Student: What catches my eye on this target is a tyrosine on one of its helices, with a nanobody serine hydrogen-bonded to it through both backbone and side chain. The target is the regulatory protein RecX from Anaerolineae, perhaps only one domain of it. Here are the two starting sequences.
Target, RecX: MLQSKKRVADAIDYLQEQATLDAAYRRDDDIVHYEKIILVLKRMGYRRAVAYLKTEAAIWRAMKRKQEYDLYRVVLNMVLPPK
Binder, starting nanobody: QVQLQESGGGLVQAGGSLRLSCAASGNTSGVHFMGWYRQAPGKERELVASINKNGNARYADSVKGRFTISRDNAKNTVYLQMNSLKPEDTAVYYCAAWRRLSGGTPDEVFAFEQYWGQGTQVTVSS

Folding the sequences together gives this model.
Amino acid sequence: MLQSKKRVADAIDYLQEQATLDAAYRRDDDIVHYEKIILVLKRMGYRRAVAYLKTEAAIWRAMKRKQEYDLYRVVLNMVLPPK
Amino acid sequence: QVQLQESGGGLVQAGGSLRLSCAASGNTSGVHFMGWYRQAPGKERELVASINKNGNARYADSVKGRFTISRDNAKNTVYLQMNSLKPEDTAVYYCAAWRRLSGGTPDEVFAFEQYWGQGTQVTVSS
Repeated sequence: MLQSKKRVADAIDYLQEQATLDAAYRRDDDIVHYEKIILVLKRMGYRRAVAYLKTEAAIWRAMKRKQEYDLYRVVLNMVLPPK
Repeated sequence: QVQLQESGGGLVQAGGSLRLSCAASGNTSGVHFMGWYRQAPGKERELVASINKNGNARYADSVKGRFTISRDNAKNTVYLQMNSLKPEDTAVYYCAAWRRLSGGTPDEVFAFEQYWGQGTQVTVSS
């Protein structure tokens, strides 16, 4: 609802900041992931976006790709309600 | 427009310390994060430290552990404490600020515009 919309907006802000900083530090590895996640968060409904993030986190964990897994975990934690 | 004014540069012996300051003025309400670039003669400008409005800092590997960036949001000022200086740190240091673009920016990943100071010379002698 309103709180979920704010959490999603905050996550988009975070991803835009990270993309800008990574580019400025000439570290391009994650920028494609930032772009994909931003589009998902802007274009899908909340429930579908959360399902996408959970699926991607699970896939990257299974592939033992820690850097990608950590990114999706951080974003997921930002958009889910606090515990 | 955002105006940035650096101070604190100078000549120092290797192993020494300097503290740079950068004051932001003008339309600062949209400034999201600030940082320090440096440029040695004949080399490309490189970002060495950045700090966001929440105080979270990032560093280039070449300065990690030696440089500390900090921010005073009330004064719109960032500082760069440079310790254990080496001759390879010799450069012009530029303050930078990233301000969020106003108006609609559809699906834009890069949502910030960048502003620069005039630079301050840091020279580290052997």

Tutor: That tyrosine is Y25 of the target, and the serine is S50 in the binder's CDR2. Numbers simply run along each chain, not by an antibody scheme. Around Y25 lie target helices with acidic D13, E17, D22 and E35, basic K42 and R43, greasy L21, I38 and L39, and a loop carrying R26 and R27. Everything we discuss, structures and rankings alike, comes from computed models of the complex, not from experiments.

Student: Start with that serine, then. The first variant is S50H, joined by D107T in CDR3. What is at stake?

Tutor: S50 packs on target Y25 and makes those two hydrogen bonds, while D107 has no steady contact. Predicted affinity decreases sharply, so the starting design stays the working design. The model finds no reliable placement for this variant, so new contacts can't be read. Histidine is much larger than serine, and crowding beside Y25 is a plausible cause.

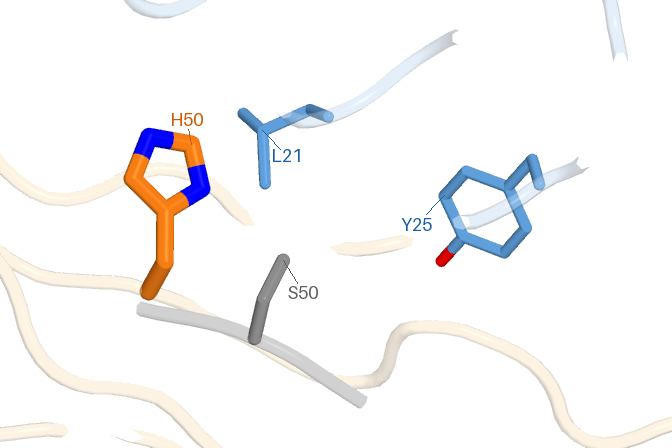
Close-up of S50H near target L21 and Y25, with the old side chain gray, the new one orange and the target's residues blue. Dashes in these pictures mark polar contacts in a single prediction; the description keeps to bonds found in a majority of the models.

Student: Next is F33I in CDR1 with R58K in CDR2.

Tutor: F33 packs on target E17, T20 and L21. R58 hydrogen-bonds to Q18, forms a salt bridge with D22, packs on L21 and Y25, and sits near the like-charged R27. The modelled interaction gets stronger, and both replacements are carried forward. I33 keeps E17 and L21; K58 keeps Q18, L21 and Y25 but gives up the D22 salt bridge. Binder W98 now reaches T20. The contacts don't show which replacement helps.

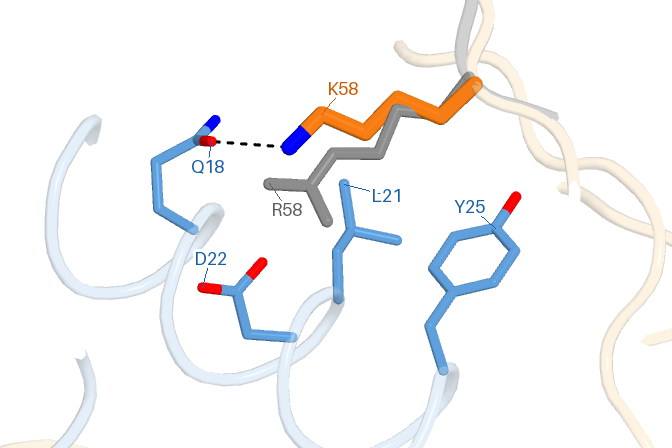
Close-up of R58K with target Q18, L21, D22 and Y25.

Student: What about K58W together with E108K, which reverses a charge in CDR3?

Tutor: K58 holds Q18, L21 and Y25, as we just saw. E108 bonds to Q16 through its backbone and forms salt bridges with target K42 and R43. The calculation strongly disfavors this variant, and the working design is unchanged. No dependable pose emerges, but a lysine at 108 would put positive charge near two positive residues, which probably hurts.

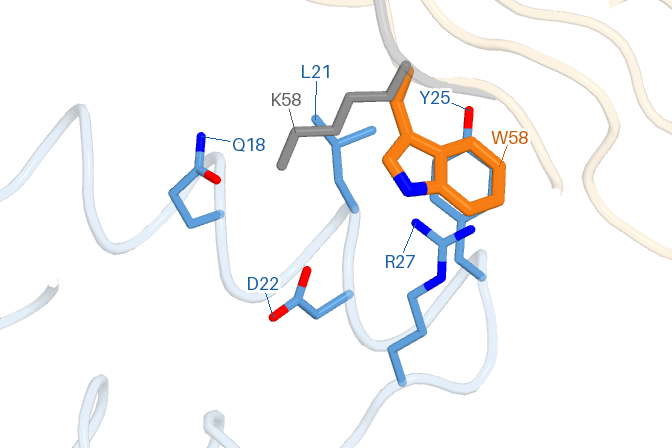
Close-up of K58W, laid onto the earlier design's pose, with target Q18, L21, D22, Y25 and R27.

Student: Now Y59E in CDR2 and F110G in CDR3. That removes a whole aromatic ring.

Tutor: Y59 touches R27 only through a backbone hydrogen bond. F110 packs on target A19, T20, A23 and I31. The modelled interface holds level, so the working design keeps Y59 and F110. E59 retains the backbone bond, while G110 has little more than a graze of Q16. Elsewhere, V109 trades E35 for A9, E108 loses Q16 and R43, and A60 gains Y25. These contacts don't explain why the ranking holds.

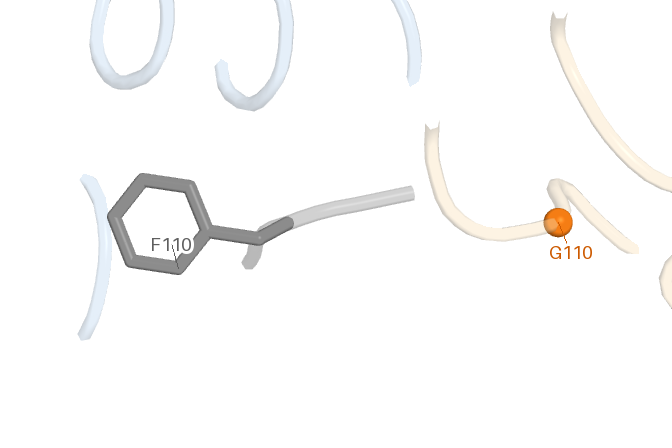
Close-up of F110G, with the old binder laid onto the new pose and no target residue near enough to be drawn.

Student: The next pair, G104A and A111P, is all in CDR3.

Tutor: G104 has no steady contact, and A111 packs on target Q16. The modelled interface improves, and A104 and P111 join the working design. P111 still packs on Q16 and A104 still touches nothing steadily. E108 adds K42, though F110 gives up A23 and I31. Proline is a rigid residue, so a steadier loop may be the benefit, but the pair was tried together.

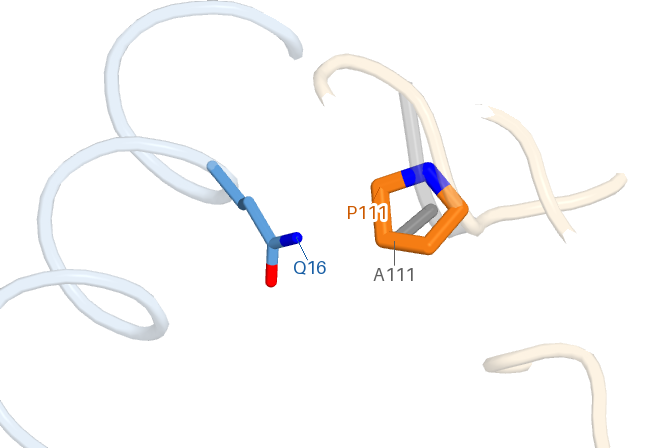
Close-up of A111P beside target Q16.

Student: Then H32F in CDR1 and V109Y in CDR3?

Tutor: H32 hydrogen-bonds to and packs on target E17; V109 packs on E35 and I38. This variant is much less likely to bind, by the model, and is dropped. F32 keeps the packing on E17 but loses the hydrogen bond. Y109 actually gains hydrogen bonds to E35 and Q16, while E108 loses Q16, L39 and K42. Perhaps the larger tyrosine disturbs its neighbor, outweighing its own new bonds.

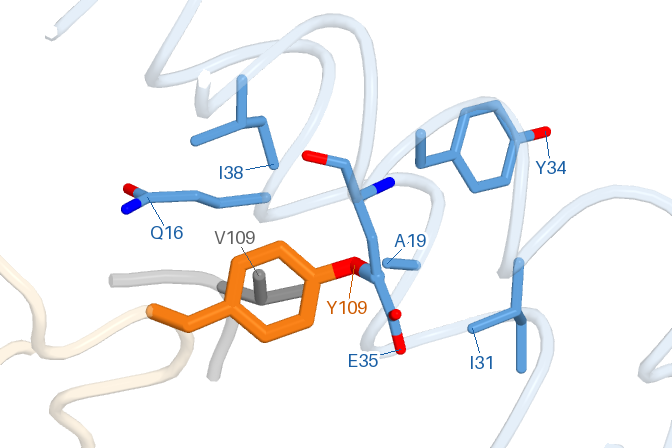
Close-up of V109Y with target Q16, A19, I31, Y34, E35 and I38.

Student: Two phenylalanines become tyrosines next: F110Y/F112Y.

Tutor: F110 packs on target A19 and T20, and F112 on Q16 and T20. The calculation favors the change, and both tyrosines enter the working design. Y110 keeps its packing and adds E35, with a hydrogen bond to it; Y112 keeps T20 but leaves Q16. V109 gains L39, whereas H32 lets go of E17. The hydroxyl on Y110 likely helps by giving acidic E35 a polar partner, though Y112 arrived with it.

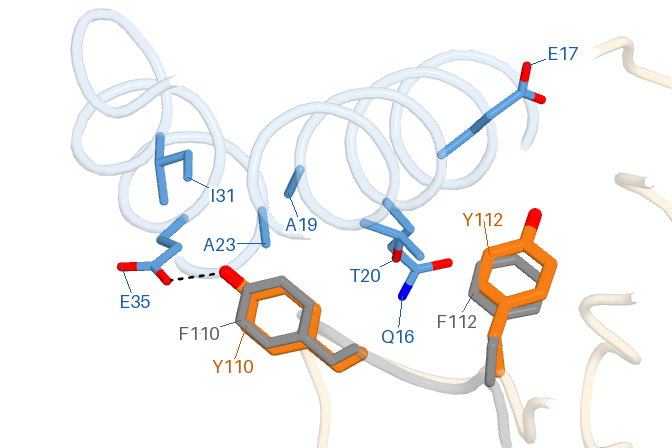
Close-up of F110Y/F112Y with target Q16, E17, A19, T20, A23, I31 and E35.

Student: Could Y59I with P111V do anything, given how little those residues touch?

Tutor: Y59 offers its backbone to R27, and P111 packs on Q16. Predicted affinity drops a long way, and the working design keeps both residues. Neither I59 nor V111 has a steady contact, and the whole pose shifts: E44 loses its packing and salt bridge with R26, and I33 loses L21, while Y37 and H32 pick up bonds. Losing the R26 salt bridge probably contributes.

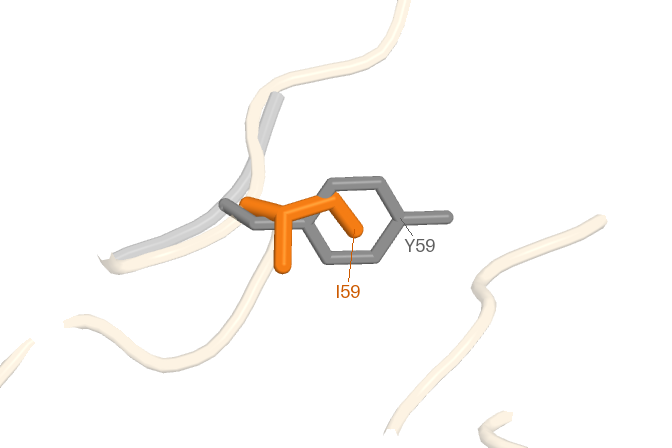
Close-up of Y59I, with the old binder laid onto the new pose and no target residue near enough to be drawn.

Student: K58R brings back the original arginine, this time with V109A.

Tutor: K58 holds Q18, L21 and Y25; V109 packs on E35, I38 and L39. The modelled interaction gets weaker, so this one is set aside. R58 regains the D22 salt bridge and again sits near R27. A109 only brushes its surroundings, and E108 loses L39, K42 and R43. Alanine's small side chain probably leaves the greasy patch underfilled.

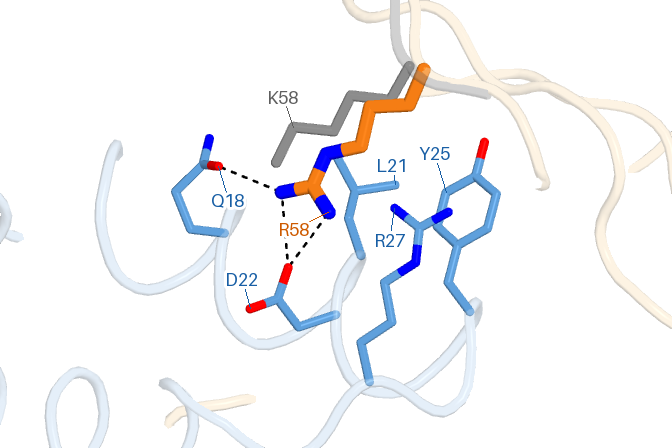
Close-up of K58R with target Q18, L21, D22, Y25 and R27.

Student: Back to the serine: S50I, alongside Y112I.

Tutor: S50 still has its packing and both hydrogen bonds to Y25, and Y112 packs on T20. By the model, binding becomes far less likely, and the working design stands. There is no trustworthy pose to read. Isoleucine is bulkier than serine and has no polar group to bond with Y25, a likely problem, though Y112I may share the blame.

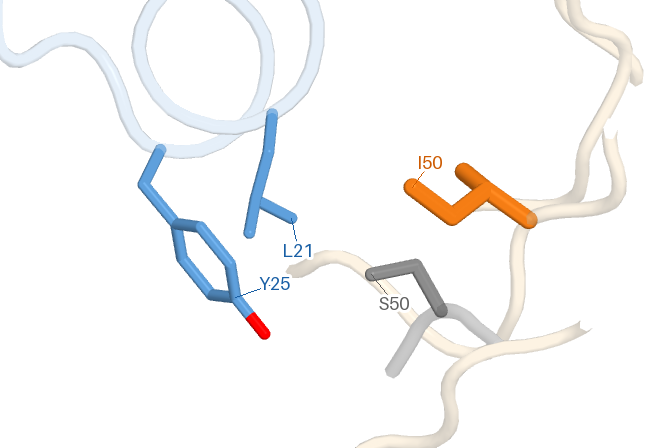
Close-up of S50I near target L21 and Y25.

Student: E108D keeps the negative charge. It comes with V109M.

Tutor: E108 bonds to Q16 by its backbone, packs on L39 and K42, and pairs with R43; V109 covers E35, I38 and L39. The modelled interface deteriorates, and neither replacement is kept. D108 retains only a backbone bond, now to K42. M109 loses E35 but bonds to Q16 through its backbone. Aspartate is shorter than glutamate, which may be why the R43 salt bridge disappears.

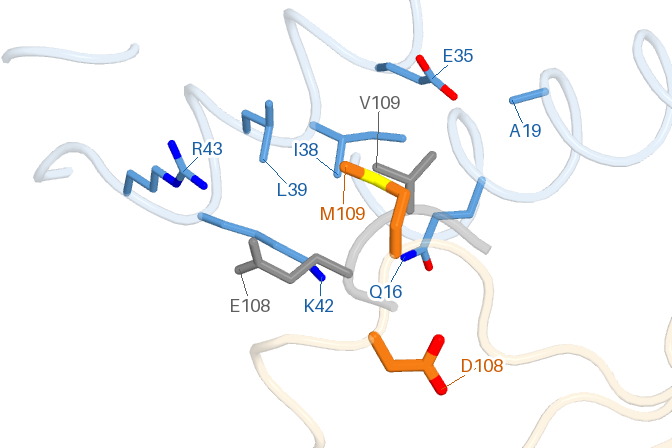
Close-up of E108D/V109M with target Q16, A19, E35, I38, L39, K42 and R43.

Student: And an aromatic at the serine position, S50F, with P111T?

Tutor: The residues replaced are the serine bonded to Y25 and the proline resting on Q16. The calculation disfavors this heavily, leaving the working design as it was. Again the pose is too uncertain to interpret. As with histidine and isoleucine, size at position 50 is the natural suspect.

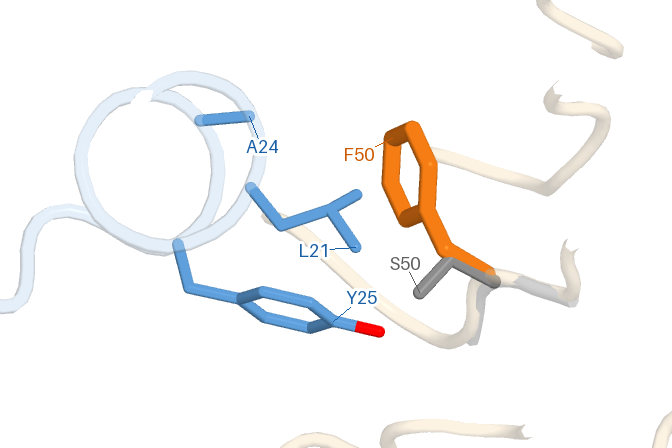
Close-up of S50F, laid onto the earlier design's pose, with target L21, A24 and Y25.

Student: I33V and Y110F each take away very little.

Tutor: I33 packs on E17 and L21. Y110 packs on A19, T20 and E35 and hydrogen-bonds to E35. Predicted affinity decreases, so isoleucine and tyrosine remain. V33 no longer reaches L21, F110 loses E35 altogether, and V109 loses L39. Both the shorter side chain and the missing hydroxyl plausibly cost something.

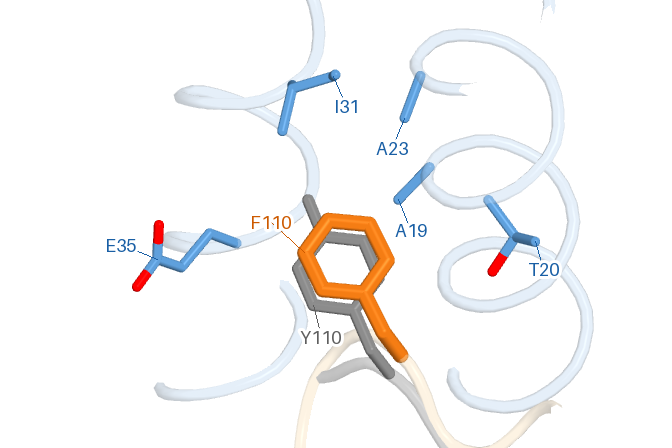
Close-up of Y110F with target A19, T20, A23, I31 and E35.

Student: How about I33L, the same size but a different shape, with N52H in CDR2?

Tutor: I33 covers E17 and L21, while N52 hydrogen-bonds to and packs on E17. The modelled interaction weakens greatly, and the variant is discarded. L33 keeps L21 but not E17; H52 keeps both of its contacts. E108 loses L39, K42 and R43, and that lost salt bridge may matter, but the contacts don't fully account for so large a fall.

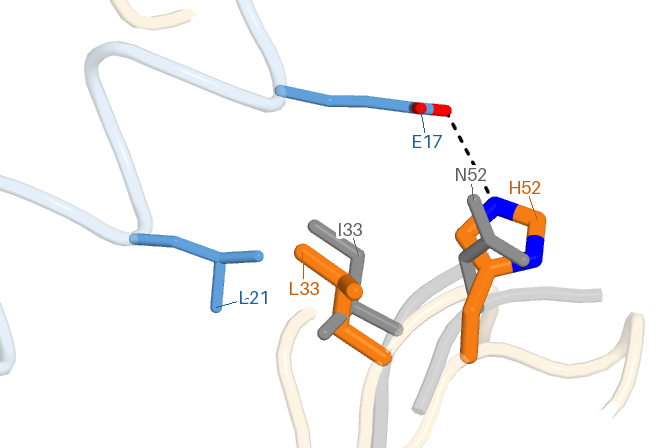
Close-up of I33L/N52H with target E17 and L21.

Student: K58H/Y59L changes two neighbors in CDR2.

Tutor: K58 holds Q18, L21 and Y25, and Y59 gives R27 its backbone bond. This variant is far less likely to bind, by the model, so both originals stay. With no confident placement, the cause is open; histidine is shorter than lysine and may not reach as well.

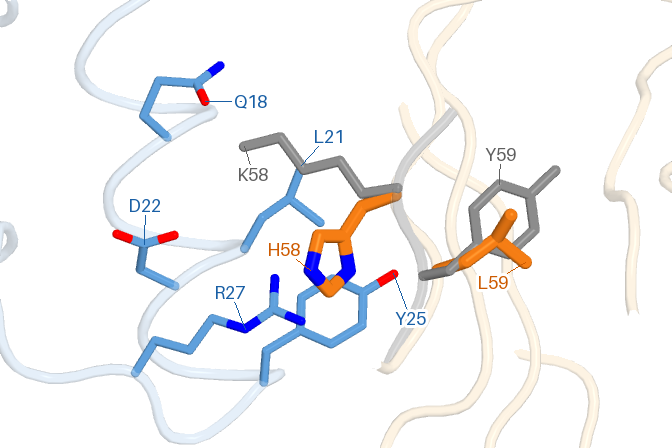
Close-up of K58H/Y59L, laid onto the earlier design's pose, with target Q18, L21, D22, Y25 and R27.

Student: Last, K58R again, now with V109I.

Tutor: The lysine has its usual Q18, L21 and Y25, and V109 its E35, I38 and L39. Predicted affinity is essentially unchanged, and the working design is kept. R58 regains D22 but also the nearby like charge of R27, which may offset each other. I109 keeps all three of valine's contacts.

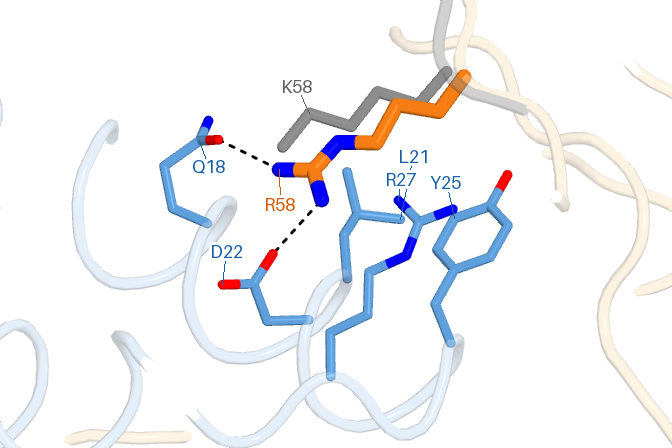
Close-up of K58R with target Q18, L21, D22, Y25 and R27.

Student: So the overall best is the design carrying F33I, R58K, G104A, F110Y, A111P and F112Y:
Final binder: QVQLQESGGGLVQAGGSLRLSCAASGNTSGVHIMGWYRQAPGKERELVASINKNGNAKYADSVKGRFTISRDNAKNTVYLQMNSLKPEDTAVYYCAAWRRLSGATPDEVYPYEQYWGQGTQVTVSS

Tutor: Yes. The calculation favors it by a large margin over the starting design, with a confident predicted interface.

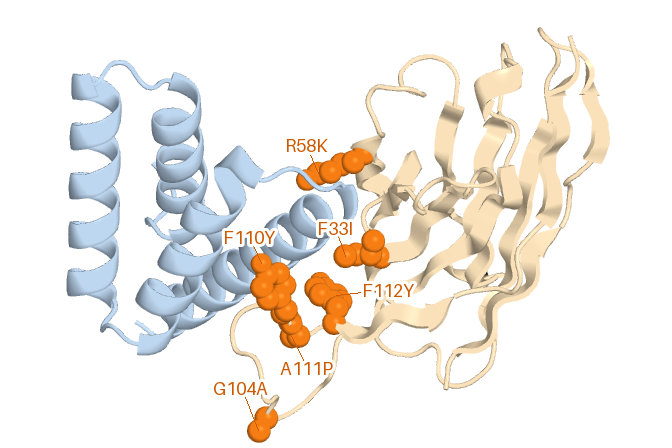
The whole final complex, with the target pale blue, the binder pale orange and the side chains that differ from the start as orange spheres.

Student: What does this target want from a binder, then?

Tutor: The predictions favor a small, polar residue at 50, against Y25; histidine, isoleucine and phenylalanine there all came with steep falls, though each had a partner. At 33 they favor isoleucine, over E17 and L21, with valine and leucine both in lower-ranked variants. Position 58 wants a long, basic side chain for Q18, L21 and Y25. Lysine and arginine look interchangeable, while tryptophan and histidine appeared only in poor variants.

In CDR3, keep glutamate at 108 for R43 and avoid positive charge there. A mid-sized greasy residue, valine or isoleucine, suits 109 against E35, I38 and L39; alanine, methionine and tyrosine all sat in weaker variants. Tyrosine at 110 can pack on A19 and T20 and bond to E35, but the glycine result, seen in an earlier working design, warns against calling an aromatic essential. Proline at 111 looks worth keeping, since valine and threonine came with large losses, again in company.

Finally, leave E44, R45 and L47 alone: they hold R26, A24 and Y25 and were never varied, as was R100, which pairs with D13. Most of these lessons come from paired replacements, so single changes would be the next thing to test.